Researcher: The target is the bacterial plasmid stabilization protein, and the binder is a nanobody, each numbered sequentially along the chain shown.

Target sequence: MNIVLHKDFIKAYKKLRSAQREKFKERRNLFLENPFHPILHNHSLQGRFYGYRSINVAGDLRVIYKMISEDTCLFVTIDTHSNLYQ

Starting nanobody, our first template: QVQLQESGGGLVQAGGSLKLSCTASGLTPNILALGWFRQIARKKREFVASIRTKTGSINYLDSVKGRFIISRDDAKNTLYLQMNSLKPEDTAVYYCAADDPGGSPGDLETYEYWGQGTQVTVSS

Structures and outcomes here are computed, not measured: each predicted effect on binding reflects how a structure prediction model scores that variant's interface.

Round 1 is a single mutation, L to P at position 108, in the binder's long third loop (CDR3). What does it do?

Modeller: The predicted effect is positive, so P108 enters the template. Yet neither the old leucine nor the new proline has a lasting contact with the target. The one recorded gain is elsewhere: the binder's T28, in the first loop (CDR1), now rests against target E22 as well as hydrogen-bonding to it. That is a small change, and the contacts don't really explain the improvement.

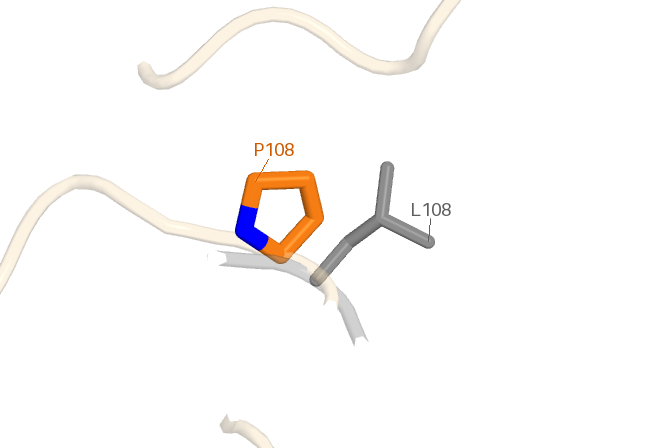
Close-up of L to P at position 108, old side chain gray and new one orange; target residues would be blue, but none is close enough to be drawn. Dashes in these pictures mark polar contacts in a single prediction; the text goes by what most predictions agree on, which may be fewer bonds.

Researcher: Round 2 pairs R to Y at position 52, in the second loop (CDR2), with P to S at position 101 in CDR3. R52 only grazes target L32, while P101 sits against target L5 and Y13. How does the pair fare?

Modeller: Negative, by prediction, and the template stays as it was. Y52 does find new partners, resting on target N2 and hydrogen-bonding to the backbone of I3. S101 keeps its backbone hydrogen bond to target R28 but gives up the contact with L5 and Y13, probably because serine is too small and polar to replace proline there. The whole pose also shifts, and T28 loses its contacts with E22. With two mutations together, neither can be blamed alone.

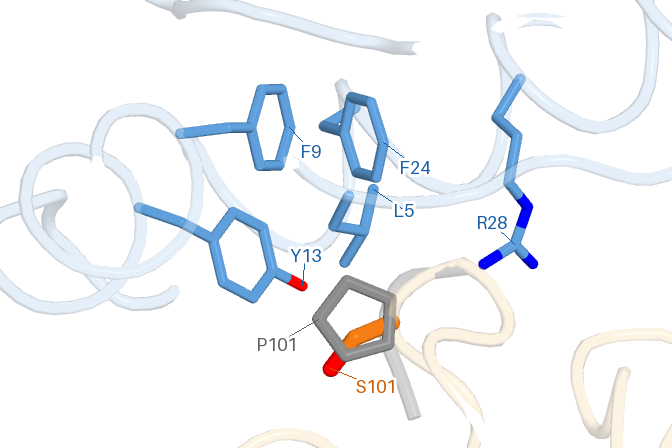
Close-up of P to S at position 101, with target residues L5, F9, Y13, F24 and R28.

Researcher: Round 3 changes L to H at position 32 in CDR1 and E to Q at position 109 in CDR3. The binder's L32 lies against target R28 and N29; E109 makes only slight contact with K14. What happens?

Modeller: The predicted effect is negative, and both mutations are dropped. The model doesn't settle on a trustworthy position for either new side chain, so there are no new contacts to read. A plausible reason is that histidine, being more polar, is a poorer cover for the spot that leucine fills. The loss of charge at 109 could contribute too; this round can't separate them.

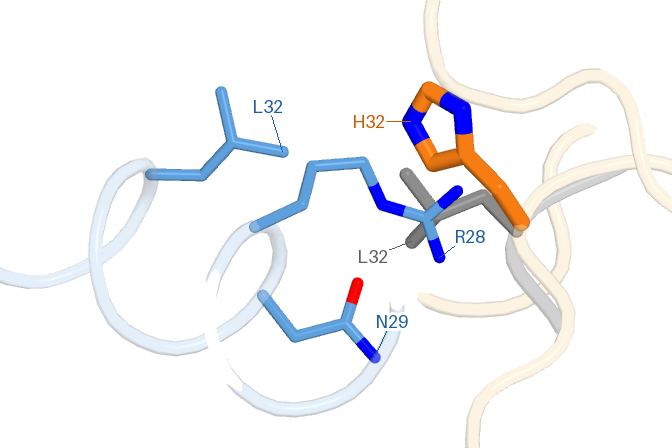
Close-up of L to H at position 32, with target residues R28, N29 and L32.

Researcher: Round 4 is E to Y at position 112, near the end of CDR3. In the template, E112 hydrogen-bonds to target Y13 and forms salt bridges with R21 and K25. Can an aromatic residue take over?

Modeller: Not according to the model: the predicted effect is negative, and E112 stays. The tyrosine has no reliably placed contacts. What is certain is that it carries no negative charge, so it can't form salt bridges with the target's two basic residues. That loss likely accounts for the drop, and since this is the only mutation, the result belongs to position 112.

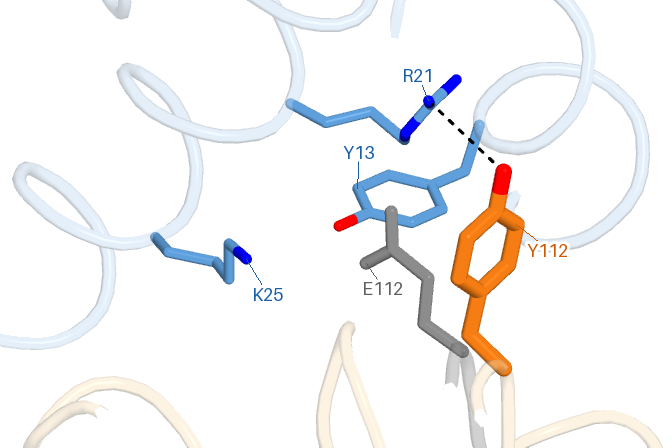
Close-up of E to Y at position 112, with target residues Y13, R21 and K25.

Researcher: Round 5 takes D to T at position 99 and G to S at position 102, both in CDR3. D99 has salt bridges with target K25 and R28; G102 lightly touches I3, L5 and R28. What is the effect?

Modeller: Strongly negative, by prediction, so the template is unchanged. Neither new residue is placed with confidence. Threonine is neutral, so the charge pairing with K25 and R28 can't survive, which is a likely part of the cost. The serine at 102 might also do harm, and nothing here tells the two apart.

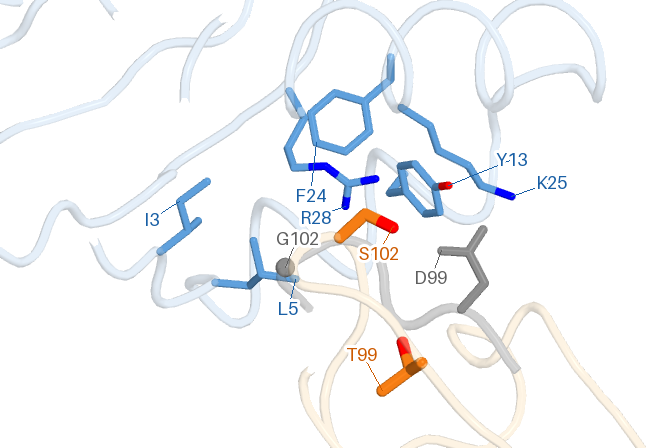
Close-up of D to T at position 99 and G to S at position 102, with target residues I3, L5, Y13, F24, K25 and R28.

Researcher: Round 6 returns to position 32 with L to P and nothing else. Does another nonpolar residue serve there?

Modeller: No. The predicted effect is negative and large, and L32 remains. The leucine's contact with target R28 and N29 has no dependable replacement. Proline is nonpolar, but it is smaller than leucine and restricts the backbone, so the loop may no longer present itself in the same way. Being nonpolar is evidently not enough at this position.

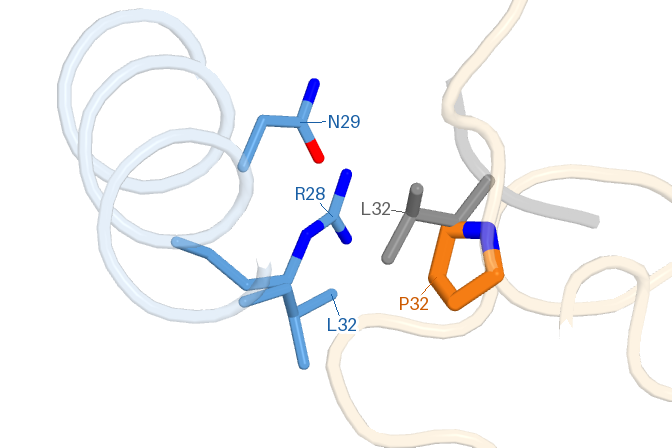
Close-up of L to P at position 32, with target residues R28, N29 and L32.

Researcher: Round 7 moves one residue back: I to V at position 31, also in CDR1. I31 has only a glancing contact with target R28. Does trimming it matter?

Modeller: The predicted effect is neutral, so the template keeps I31. V31 has the same glancing contact with R28. The two side chains are both greasy and differ by a single carbon, which fits a result with no clear change.

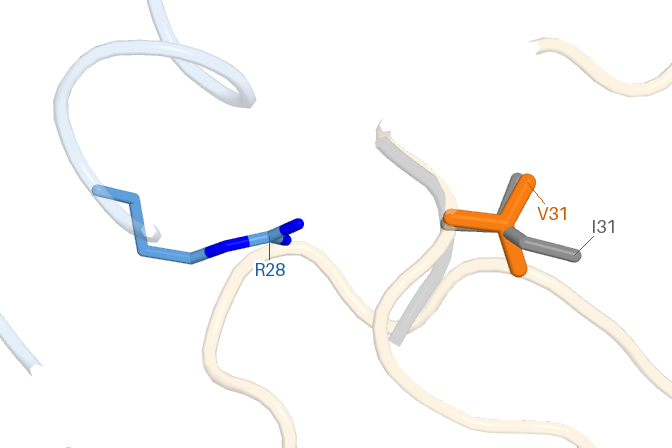
Close-up of I to V at position 31, with target residue R28.

Researcher: Round 8 goes back to position 99, now alone: D to G. That takes away the whole side chain that reaches target K25 and R28. How much does it matter?

Modeller: A great deal in this template: the predicted effect is strongly negative, and D99 stays. Glycine has no side chain with which to make either salt bridge, and the variant's own pose isn't reliable. Because nothing else changes, this round shows that losing D99 is costly by itself here, most likely through the lost charge. It also makes position 99 a stronger suspect in round 5, without clearing S102.

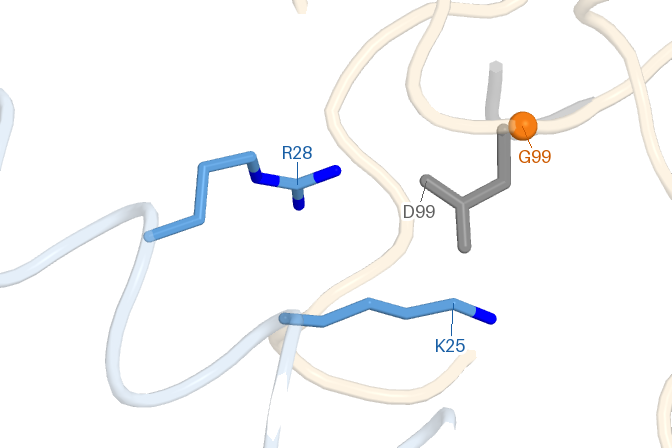
Close-up of D to G at position 99, the variant laid onto the earlier design's pose, with target residues K25 and R28.

Researcher: Round 9 combines two CDR1 mutations: T to N at position 28 and L to V at position 32. T28 hydrogen-bonds to target E22 and rests against it. Are these gentler swaps tolerated?

Modeller: The predicted effect is negative, and neither is kept. Both new residues lack a confident placement. Valine is greasy like leucine but shorter, so it may cover target R28 and N29 less well. Asparagine is polar like threonine, yet we can't tell whether it helps, harms or does nothing, since the two mutations arrive together.

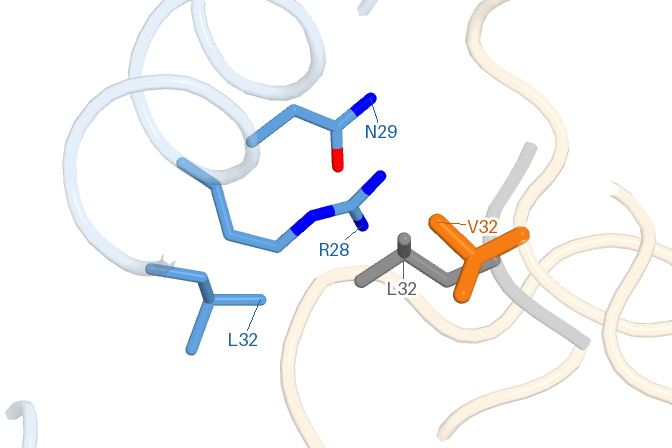
Close-up of L to V at position 32, with target residues R28, N29 and L32.

Researcher: Round 10 isolates position 28, with T to I. The new side chain is greasy, and it faces the acidic E22 of the target. What follows?

Modeller: A negative predicted effect; T28 is retained. I28 has no steady contact with the target, and the hydrogen bond to E22 is gone, as expected for a side chain with no polar group. Two other links disappear as well: the backbone hydrogen bond from the binder's N30 to target N29, and the one from S104 to the backbone of I3.

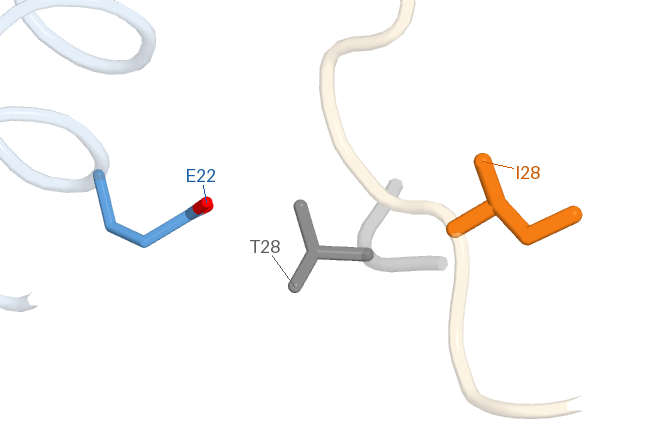
Close-up of T to I at position 28, with target residue E22.

Researcher: Round 11 tries T to H at position 28 along with D to Q at position 100 in CDR3. D100 reaches target R28 through its backbone. What does the model say?

Modeller: No clear change: the predicted effect is neutral, and the template stands. H28 still rests against target E22, though without the hydrogen bond. Q100 keeps the backbone hydrogen bond to R28, as a link that doesn't use the side chain plausibly can. Around them, D99 loses its salt bridge with R28 and S104 its bond to I3, while G103 gains a backbone-to-backbone hydrogen bond with I3. Any opposing effects of the two mutations would be hidden in the total.

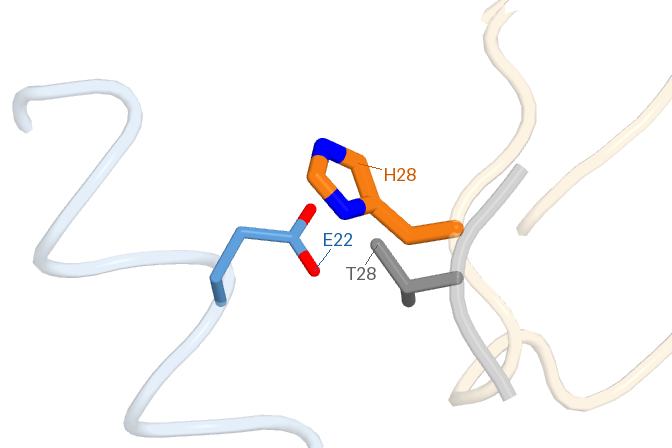
Close-up of T to H at position 28, with target residue E22.

Researcher: Round 12 keeps T28 and changes only position 100, D to G. Does the site need a side chain there?

Modeller: Apparently not. The predicted effect is positive, and G100 joins the template. The backbone hydrogen bond to target R28 persists, and the binder's E109 now forms a salt bridge with K14. There are losses too: D99 lets go of K25, keeping only its salt bridge with R28, and S104 loses its bond to I3. Glycine's flexibility may let the loop settle differently, but the contacts alone don't show why the balance is favorable.

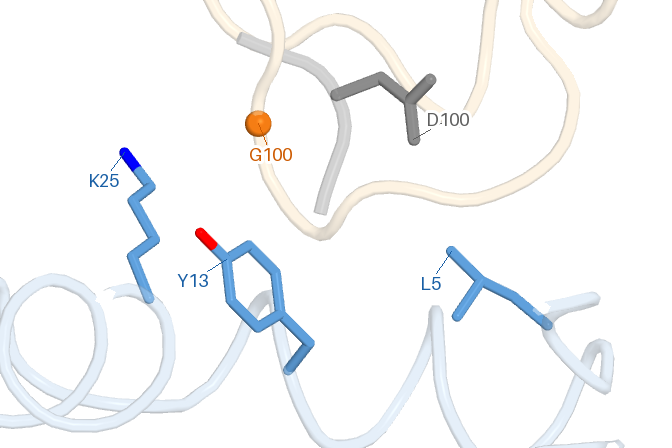
Close-up of D to G at position 100, with target residues L5, Y13 and K25.

Researcher: Round 13 tests D to Y at position 99 with G to N at position 102. In the new template, D99 pairs only with target R28, and G102 brushes L5 and R28. Is 99 more permissive now?

Modeller: Not to this pair: the predicted effect is strongly negative, and the template holds. Neither residue has a reliable pose. Tyrosine is bulky and can't supply the negative charge that D99 offers R28, a likely handicap. N102 may share the blame, as position 102 has not been tested alone.

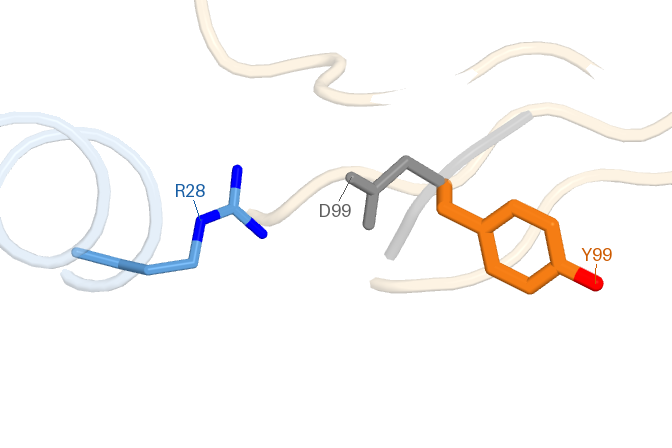
Close-up of D to Y at position 99, the variant laid onto the earlier design's pose, with target residue R28.

Researcher: Round 14 puts aromatics in two places: T to Y at position 28 and D to W at position 99. Could larger surfaces make up for the lost polar contacts?

Modeller: The prediction says no, with a large negative effect, and both mutations are set aside. No confident contacts appear for Y28 or W99. Tryptophan, like the other replacements tried at 99, lacks the acid's charge, which probably hurts opposite R28. How much Y28 adds to the loss is unknown.

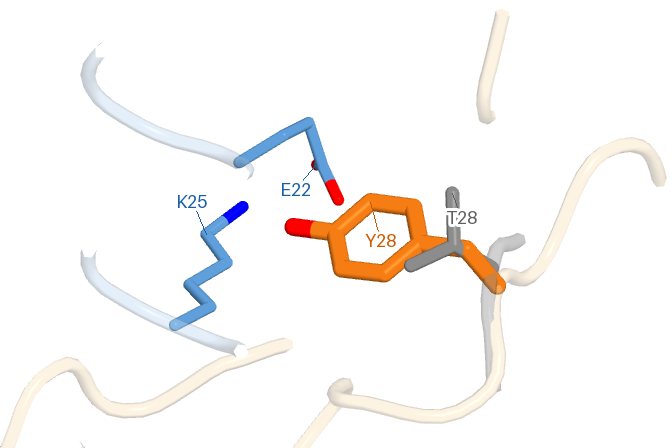
Close-up of T to Y at position 28, the variant laid onto the earlier design's pose, with target residues E22 and K25.

Researcher: Round 15 stays in CDR3, with G to A at position 100 and G to E at position 103. G103 makes only light contact with target I3 and L5. What changes?

Modeller: The predicted effect is negative, so both glycines remain. The contacts would suggest otherwise. A100 retains the backbone hydrogen bond to target R28, E103 settles against N2 and I3 and adds a backbone-to-backbone hydrogen bond with I3, and D99 regains its salt bridge with K25. The contact list therefore doesn't explain the decline, nor does it say which mutation causes it. More contacts need not mean a better predicted interface.

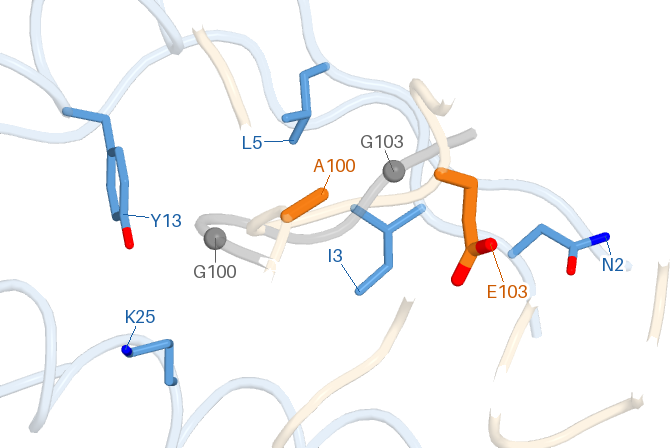
Close-up of G to A at position 100 and G to E at position 103, with target residues N2, I3, L5, Y13 and K25.

Researcher: Round 16 revisits two CDR3 positions: P to L at 101 and P to I at 108. P101 touches target L5 and Y13; P108 touches nothing steadily. What is the result?

Modeller: Positive, by prediction, and both mutations enter the template. L101 holds on to L5, Y13 and the backbone hydrogen bond to R28, and adds F24. Leucine's larger greasy side chain probably covers more of this mostly nonpolar patch. I108 still has no steady contact, so its share is unclear. Elsewhere, E112 now also rests against Y13, and P29 and N30 both hydrogen-bond to N29, while T28 loses its hydrogen bond to E22.

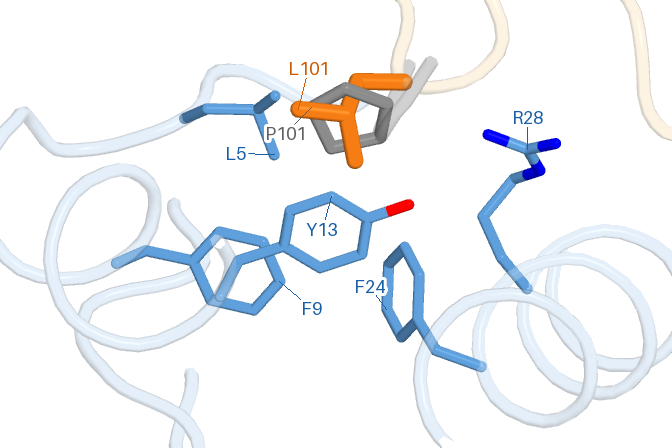
Close-up of P to L at position 101, with target residues L5, F9, Y13, F24 and R28.

Researcher: Round 17 combines T to S at position 55 in CDR2 with D to N at position 99. In the current template, neither T55 nor D99 has a steady contact with the target. Does the loss of charge at 99 still hurt?

Modeller: Not in this setting. The predicted effect is positive, and S55 and N99 are carried forward. Neither makes a steady contact afterward, so the contacts offer no explanation, and the credit can't be divided. One inference is reasonable: with D99 no longer paired to K25 or R28, there was no salt bridge left to lose.

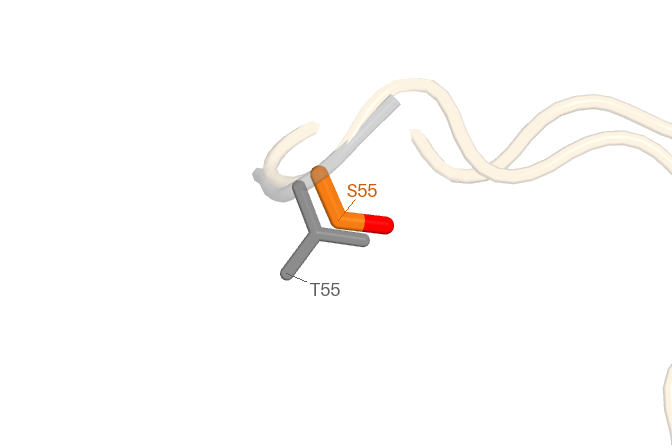
Close-up of T to S at position 55; no target residue is close enough to be drawn.

Researcher: Which design stands as the overall best?

Modeller: The one from round 17, with a large positive predicted effect relative to the start, though the model is only moderately confident in its interface. It carries S55, N99, G100, L101 and I108.

Best design: QVQLQESGGGLVQAGGSLKLSCTASGLTPNILALGWFRQIARKKREFVASIRTKSGSINYLDSVKGRFIISRDDAKNTLYLQMNSLKPEDTAVYYCAANGLGGSPGDIETYEYWGQGTQVTVSS

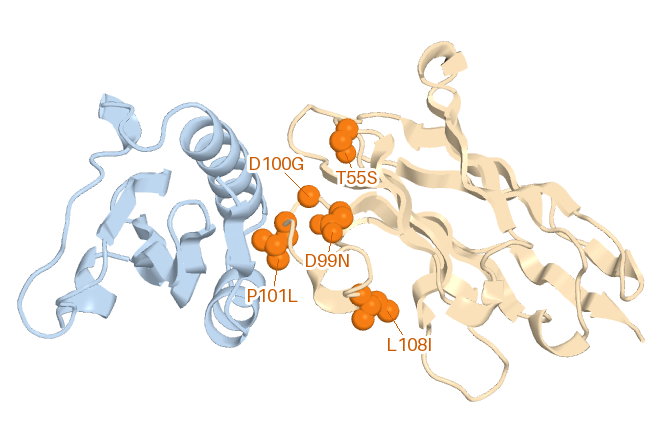
The whole final complex, target pale blue and binder pale orange, with the side chains that differ from the start as orange spheres.

Researcher: So what does this target want from a binder?

Modeller: The predictions favor a greasy CDR3 tip set among acidic residues. At 101, a nonpolar side chain should reach target L5, Y13 and F24; leucine does this in the best design, while the round with serine fares worse. At 112, keep glutamate, which meets R21, K25 and Y13; tyrosine alone is costly. E109 is worth keeping for its salt bridge with K14, though its only replacement was tried alongside another mutation.

In CDR1, keep L32 against target R28. Proline alone is very costly there, and histidine and valine both appear in losing pairs. N30 contributes polar contacts with E22 and N29 but was never varied. Position 28 tolerates isoleucine poorly; histidine appears in a neutral pair, so threonine isn't proven essential.

Researcher: And the less settled positions?

Modeller: Glycine is favored at 100, where the backbone makes the link to R28. Position 99 depends on context: aspartate matters while it pairs with K25 or R28, but asparagine is acceptable in the later pose, at least beside S55. Changes at 102 and 103 appear only in losing pairs, so leaving those glycines alone is the cautious choice. Position 108 shows that a residue without steady contacts can still shift the prediction. Above all, avoid removing an acid that is paired with the target's basic residues, or putting a small polar residue where the greasy patch needs cover.